Student: The target is a GTPase from a Deltaproteobacteria bacterium.

Target sequence: MGFLEILKELIDNVNGGIAGTIMAKDGIAIQNYVKGNAAYDIDTLGVEYARILGETKKASSTLSLGEVEEMTVSAAGFTIVMRLINQDYFMAIILGSTGNMGKARYLLKKAVAGARKEF

Starting minibinder sequence: SEELKRMVERLVKATKELSKEEEPTSEELLEIKKQLEELKAVTQKEMDKTGGDTNNDLRIKAAIQRTALLTEEEKVEERLQ

Structure prediction before any mutation:
Amino acid sequence: MGFLEILKELIDNVNGGIAGTIMAKDGIAIQNYVKGNAAYDIDTLGVEYARILGETKKASSTLSLGEVEEMTVSAAGFTIVMRLINQDYFMAIILGSTGNMGKARYLLKKAVAGARKEF
Amino acid sequence: SEELKRMVERLVKATKELSKEEEPTSEELLEIKKQLEELKAVTQKEMDKTGGDTNNDLRIKAAIQRTALLTEEEKVEERLQ
């Protein structure tokens, strides 16, 4: 299953799913998917949150917490869930304020496992 | 292109072999870092040819190649510090 199909299955099957992306660790998109016809600036989001994820990895190493697996940012309008595919790539989803976090995290974990096979 | 893929694979392999050496010189590390940066720029140009279309298979392949070079560049930079 290709990257686009993986993202479509993930985003289309989560209530509140808006967009998803597979990115390199520096925020360069490998594959994007936006639900419907909405224009969403995933590239700017990726650069900013790839940097933040990098700092989170450094903090985890300093604190001896082990490898970072997942990071979530809950804001008033949106929630972003990011999960590492491997050391070089991550997958992120953007949920609206009414999104189902439990299902999103579950499906994201499965999507990441699928995407890892394509690297 | 297949030639770009081969160039990336060779440089990644050469970088890993240098990392296995007991004491690579700073000159060797700086030279291979320069080569990694130059080839990364070539992969970036291949990505740019697609106009940012993330659904383009050629862009996807170039982006993956670019990421492999980035990872090796970071390792060399750590050795230089």
């Amino acid at each position: 299953m290709g990257f686009l199909e993986i993202l479509k299955e993930l985003i289309d099957n989560v209530n509140g799913g808006i967009a998803g992306t597979i990115m390199a660790k520096d925020g360069i998109a490998i594959q994007n998917y936006v639900k419907g016809n909405a224009a969403y600036d995933i590239d700017t989001l990726g650069v900013e949150y790839a940097r933040i994820l990098g700092e989170t990895k450094k903090a985890s190493s300093t604190l001896s917490l082990g490898e970072v697996e997942e990071m979530t940012v809950s804001a008033a309008g949106f929630t972003i869930v990011m999960r590492l595919i491997n050391q070089d790539y991550f997958m992120a989803i953007i949920l609206g304020s009414t999104g189902n976090m439990g299902k999103a995290r579950y499906l994201l974990k499965k999507a990441v496992a699928g995407a890892r096979k394509e690297f | 292109s297949e030639e770009l893929k081969r160039m990336v694979e060779r440089l990644v392999k050469a970088t890993k072999e240098l990392s296995k050496e007991e004491e690579p010189t700073s000159e060797e590390l700086l030279e291979i870092k320069k080569q990694l940066e130059e080839l990364k720029a070539v992969t970036q140009k291949e990505m740019d040819k697609t106009g940012g279309d993330t659904n383009n298979d050629l862009r996807i392949k170039a982006a993956i190649q670019r990421t492999a070079l980035l990872t090796e560049e970071e390792k060399v930079e750590e050795r230089l510090q």

Tutor: All the structures and outcomes we discuss are computed predictions, and none comes from an experiment.

Student: The first trial makes K20A and T43V in the binder. How does it fare?

Tutor: It ranks far lower than the starting design, which remains the incumbent. Neither Lys20 in helix 1 nor Thr43 in helix 2 has a stable contact with the target, yet the variant cannot be placed on it reliably. The contacts do not explain this.

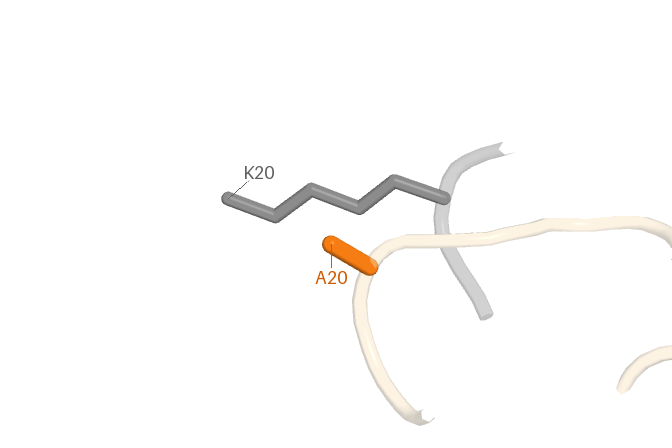
K20A laid onto the earlier pose, with the old side chain gray and the new one orange; target residues, blue in close-ups, are too distant to appear. Dashes in these pictures mark polar contacts in a single prediction; the discussion ignores those that don't recur across predictions.

Student: What about L70F, in helix 3?

Tutor: That ranks lower. The binder's Leu70 rests against the target's loop residues Lys25 and Asp26, and phenylalanine keeps the same partners. The ring finds nothing new, and may fit this loop less well than the smaller leucine.

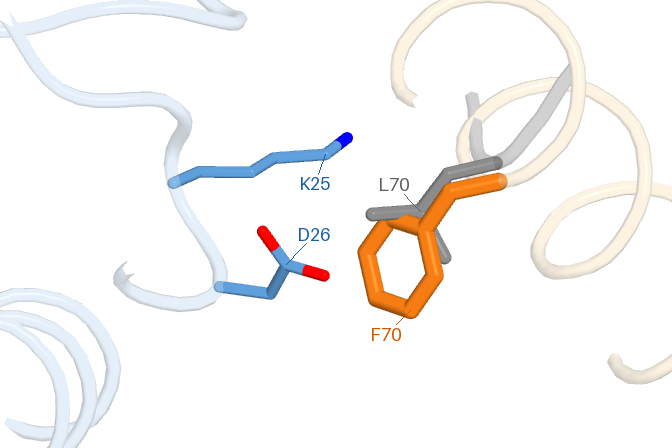
L70F beside target Lys25 and Asp26.

Student: What happens with K40M, R59Y and E74D together?

Tutor: The design ranks higher and becomes the incumbent, carrying all three forward. In helix 3, Tyr59 keeps arginine's hydrogen bond to the backbone of target Ala29 and also lies against target Ile30, a suitable nonpolar partner for a ring. Binder Asp74 preserves the salt bridge to target Lys25, while position 40 in helix 2 stays out of the interface.

Elsewhere, the binder's loop residue Thr54 gains contact with target Ile30 and hydrogen bonds to Gln31 and the Asn32 backbone. Binder Thr67 loses touch with target Asp88, and binder Thr71 loses its bond to target Lys25. Tyr59 is a plausible contributor, but no mutation is isolated here.

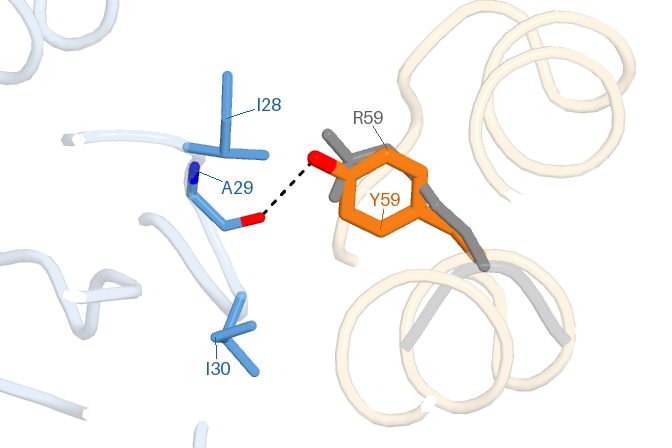
R59Y with target Ile28, Ala29 and Ile30.

Student: How do I64W and T67N do, both in helix 3?

Tutor: They rank far lower. In the incumbent, Ile64 meets target Phe119, and Thr67 nestles against target Ala24 and Tyr89. The variant has no dependable bound arrangement. Tryptophan may be too bulky, or asparagine may be a poor substitute for threonine with its methyl group.

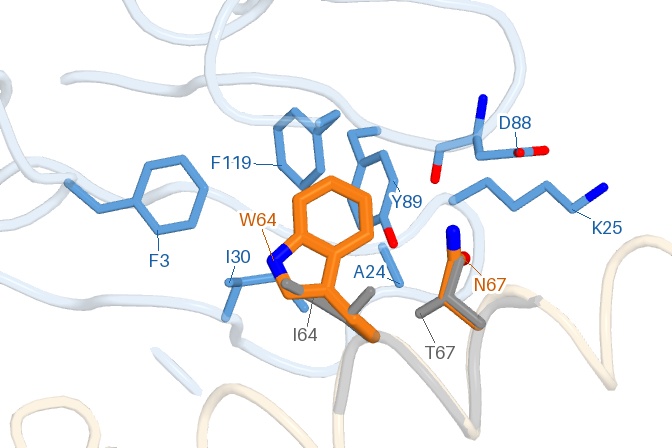
I64W and T67N laid onto the earlier pose, among target residues including Ala24, Tyr89 and Phe119.

Student: And T67Y with L70K?

Tutor: This pair also ranks far lower, and its position on the target is uncertain. Tyrosine puts a large ring where Thr67 meets target Ala24 and Tyr89. Lysine puts a positive charge where Leu70 touches target Lys25 and Asp26. Crowding is one possibility, and repulsion from that target lysine is another.

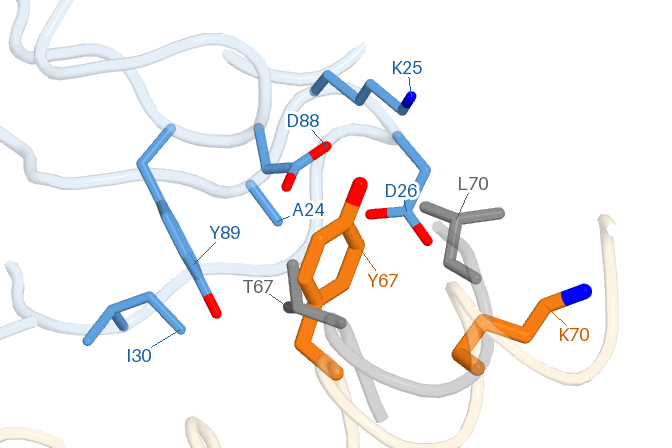
T67Y and L70K near target Ala24, Lys25, Asp26 and Tyr89.

Student: What does T67F do alone?

Tutor: It ranks far lower. This single mutation is enough to leave the binder without a convincing placement. Since phenylalanine is nonpolar, I infer that simply adding hydrophobic surface does not suit the spot beside target Ala24 and Tyr89. It seems to need something near threonine's size and shape.

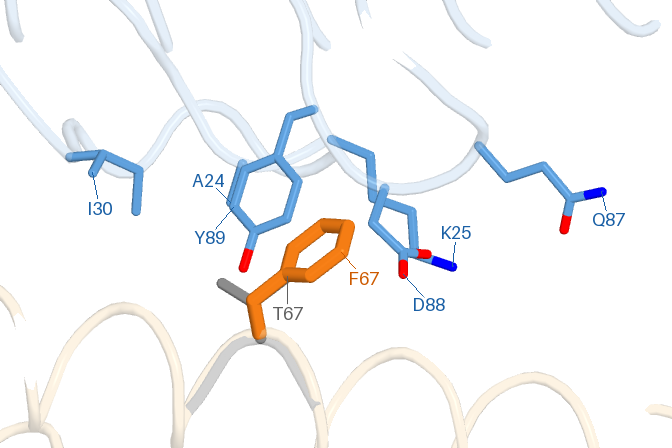
T67F laid onto the earlier pose, near target Ala24, Asp88 and Tyr89.

Student: The next trial combines Y59Q, A63L and L70G. Where does it land?

Tutor: Far lower than the incumbent, with no trustworthy complex to inspect. It removes the Tyr59 ring from target Ile30 and the Leu70 side chain from target Lys25 and Asp26. It also enlarges Ala63, a helix 3 residue that only grazes target Ala29 and Ile30. Lost packing, crowding and glycine's tendency to weaken helices could all contribute.

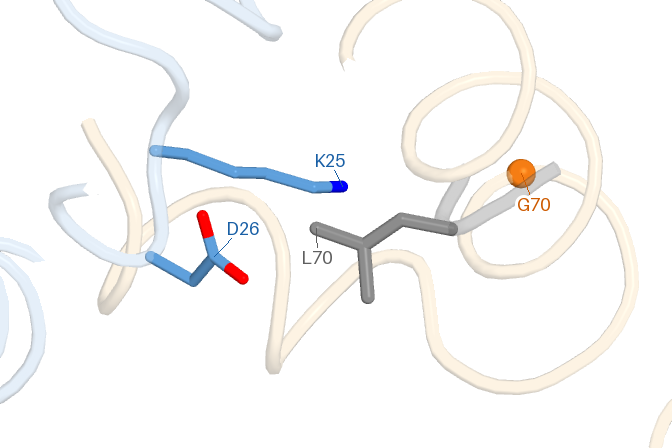
L70G laid onto the earlier pose, beside target Lys25 and Asp26.

Student: What is the result of T71D?

Tutor: The variant ranks far lower. Thr71, in the binder's helix 3, sits against target Asp88 and hydrogen bonds to it. Aspartate would replace a hydroxyl donor with a negative charge facing another negative charge. Repulsion is a reasonable inference, though the new placement is too uncertain to confirm it.

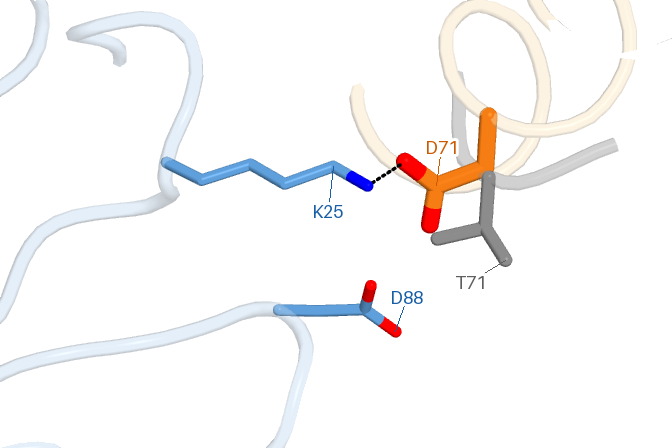
T71D with target Lys25 and Asp88.

Student: How about K49E, T54G and T71V?

Tutor: Together they rank far lower, and no clear binding mode emerges. Glycine strips away the Thr54 side chain, which lies along target Ile30 and Gln31, and may loosen the binder's loop. Valine keeps the shape of Thr71 but lacks a hydroxyl for target Asp88. Binder Lys49, in helix 2, has no lasting target contact, although its charge reversal cannot be ruled out as a cause.

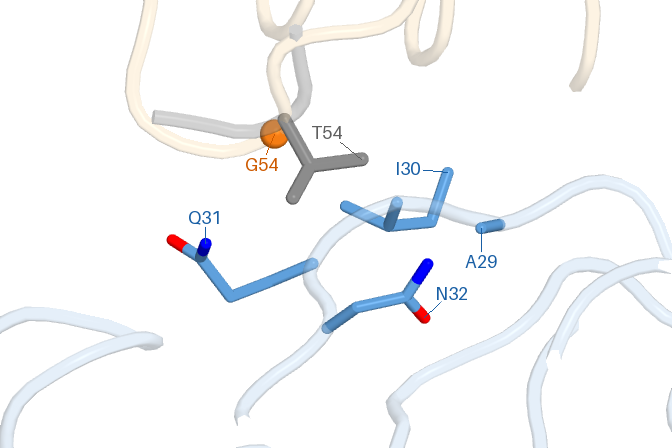
T54G laid onto the earlier pose, with target Ala29, Ile30, Gln31 and Asn32.

Student: What comes of N55L, A63W and T67W?

Tutor: Another design that ranks far lower and cannot be positioned with confidence. Leucine's side chain cannot reproduce the hydrogen bond from the binder's loop residue Asn55 to target Gln31. The tryptophans replace small residues facing the target, so crowding is plausible, in line with T67F.

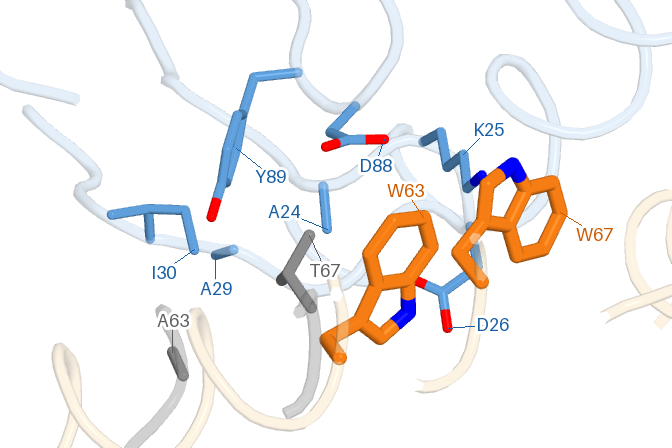
T67W and A63W laid onto the earlier pose, near target Ala24, Ala29, Ile30 and Tyr89.

Student: And I60Q by itself?

Tutor: It ranks higher and is kept in the new incumbent. Ile60, in helix 3, makes a nonpolar contact with target Phe3, and glutamine exchanges that for a hydrogen bond to target Gln31. Binder Thr54 and Asn55 already bond to that residue, so an amide, which can both donate and accept, probably extends this polar network.

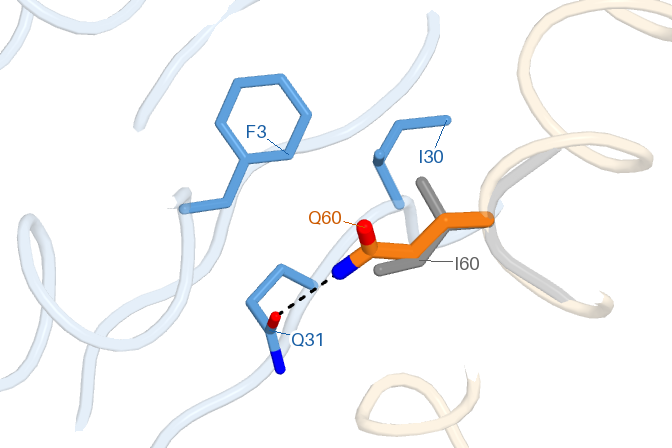
I60Q with target Phe3, Ile30 and Gln31.

Student: From there, what do N55F and Q60E do?

Tutor: They send the design far lower in rank. Binder Glu60 still bonds to target Gln31 and also touches Phe3, but binder Phe55 gives up asparagine's bond and finds no steady partner. Binder Thr54 loses its contact with target Ile30 and its bonds to Gln31. New contacts from binder Asn56 to target Gln31, and binder Arg66 to target Ile28, apparently do not compensate. This suggests a disturbed binder loop, though either mutation could be responsible.

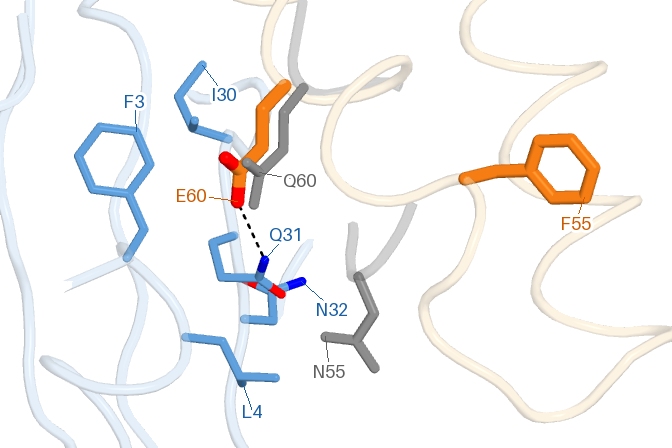
Q60E and N55F near target Phe3, Ile30, Gln31 and Asn32.

Student: How does Y59K fare with L70G?

Tutor: That combination ranks far lower, leaving the bound geometry unresolved. Lysine lacks the ring that Tyr59 lays against target Ile30, and glycine has no side chain to offer target Lys25 and Asp26. Both trials containing L70G fall sharply, but both also replace Tyr59, so the effects cannot be separated.

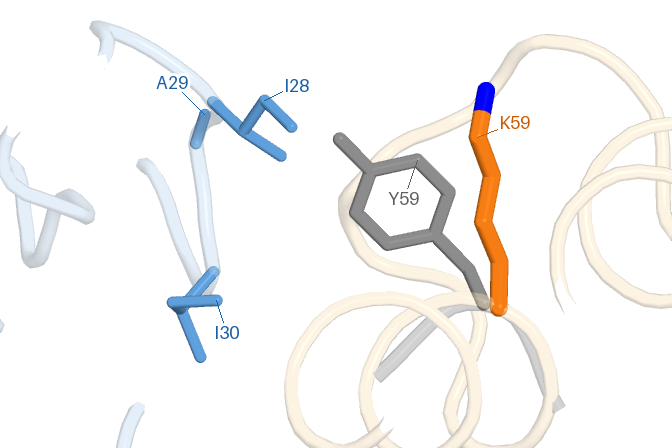
Y59K beside target Ile28, Ala29 and Ile30.

Student: What about T54V, Q60M and A63V?

Tutor: Far lower is where these rank too, without a reliable fit to the target. Val54 and Met60 roughly preserve size but remove the polar groups that bond to target Gln31. Val63 adds bulk near target Ala29 and Ile30. Lost hydrogen bonds, crowding or both may explain it.

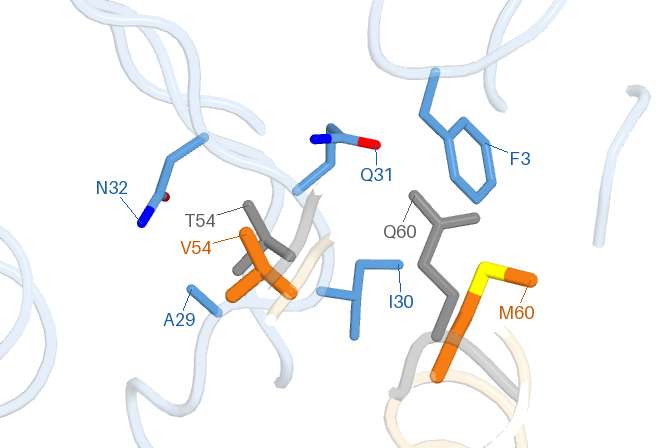
T54V and Q60M near target Phe3, Ile30, Gln31 and Asn32.

Student: What happens with T15A and Q44M?

Tutor: The pair ranks higher, and both join the incumbent. Position 15 in helix 1 and position 44 in helix 2 have no persistent target contact before or after. The interface gains a contact between binder Arg66 and target Ile28. Alanine favors helices more than threonine does, so the benefit may come through the binder's own fold, but the contacts do not establish a cause.

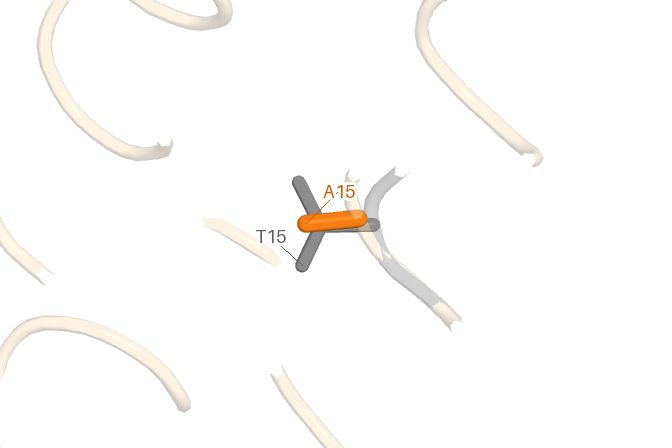
T15A, with no target residue near enough to draw.

Student: And I64A, R66Y and L70I, all in helix 3?

Tutor: This trial ranks far lower and yields no credible bound structure. Alanine shortens Ile64, which in this incumbent reaches target Ile30 as well as Phe119. Tyrosine removes the charge of Arg66, which forms a salt bridge with target Asp26 and leans on Ile28. Isoleucine changes the branching of Leu70 beside target Lys25 and Asp26. Any of these could matter.

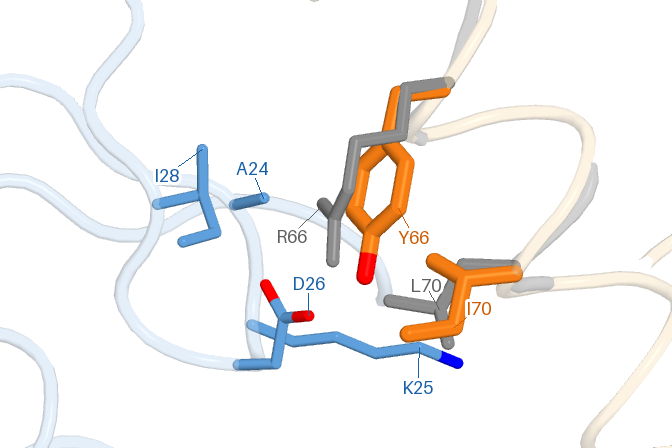
R66Y and L70I laid onto the earlier pose, with target Ala24, Lys25, Asp26 and Ile28.

Student: How do T54N and A63V compare with the incumbent?

Tutor: They rank far lower. Binder Asn54 still touches target Gln31 and bonds to it and to the Asn32 backbone. However, it lacks threonine's contact with target Ile30 and the bond from its own backbone to target Gln31. Binder Val63 now presses against target Ile28 and Ile30, while binder Arg66 loses its contact with that Ile28.

Binder Gln60 also picks up target Phe3 and Ile30, and binder Thr67 picks up target Asp88, so new contacts need not mean a better design. The loop may sit less well, or valine may shift the helix.

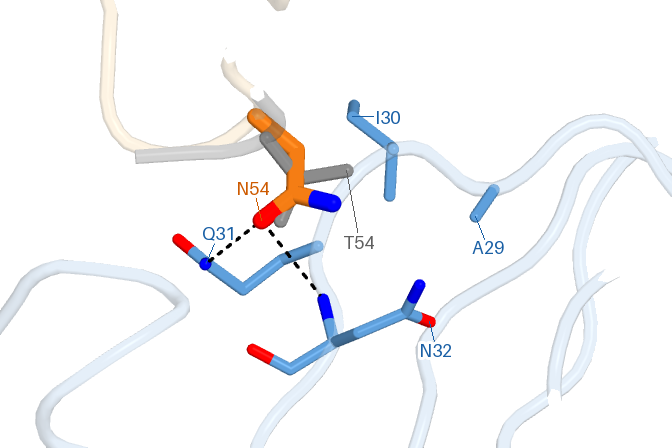
T54N with target Ala29, Ile30, Gln31 and Asn32.

Student: Which design is best overall?

Tutor: The one carrying T15A, K40M, Q44M, R59Y, I60Q and E74D. It ranks far higher than the start, and its interface is predicted with confidence.

Final sequence: SEELKRMVERLVKAAKELSKEEEPTSEELLEIKKQLEELMAVTMKEMDKTGGDTNNDLYQKAAIQRTALLTEEDKVEERLQ

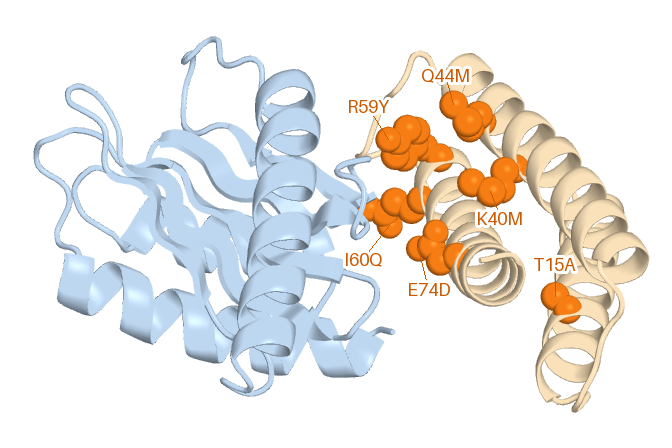
The final complex, with the target pale blue, the binder pale orange and side chains that differ from the start as orange spheres.

Student: So what does this target want from a binder?

Tutor: The predictions favor an interface carried by helix 3 and the loop before it. Around target Gln31 they favor neutral hydrogen-bonding side chains: the binder's Thr54, Asn55 and Gln60, with the clearest evidence for Gln60. Nonpolar contact comes from binder Tyr59 against target Ile30, binder Ile64 against target Ile30 and Phe119, and binder Leu70 along target Lys25 and Asp26. The target's charged Asp26, Lys25 and Asp88 are met by the binder's Arg66, Asp74 and Thr71, respectively.

They also favor keeping the binder's Thr67 and, less certainly, its small Ala63. Single mutations argue against phenylalanine at 67 or 70 and against aspartate at 71. Combined mutations suggest avoiding glycine at 70 and nonpolar replacements at 54 and 55. Changes away from the interface deserve care too, since they can move the predicted ranking in either direction.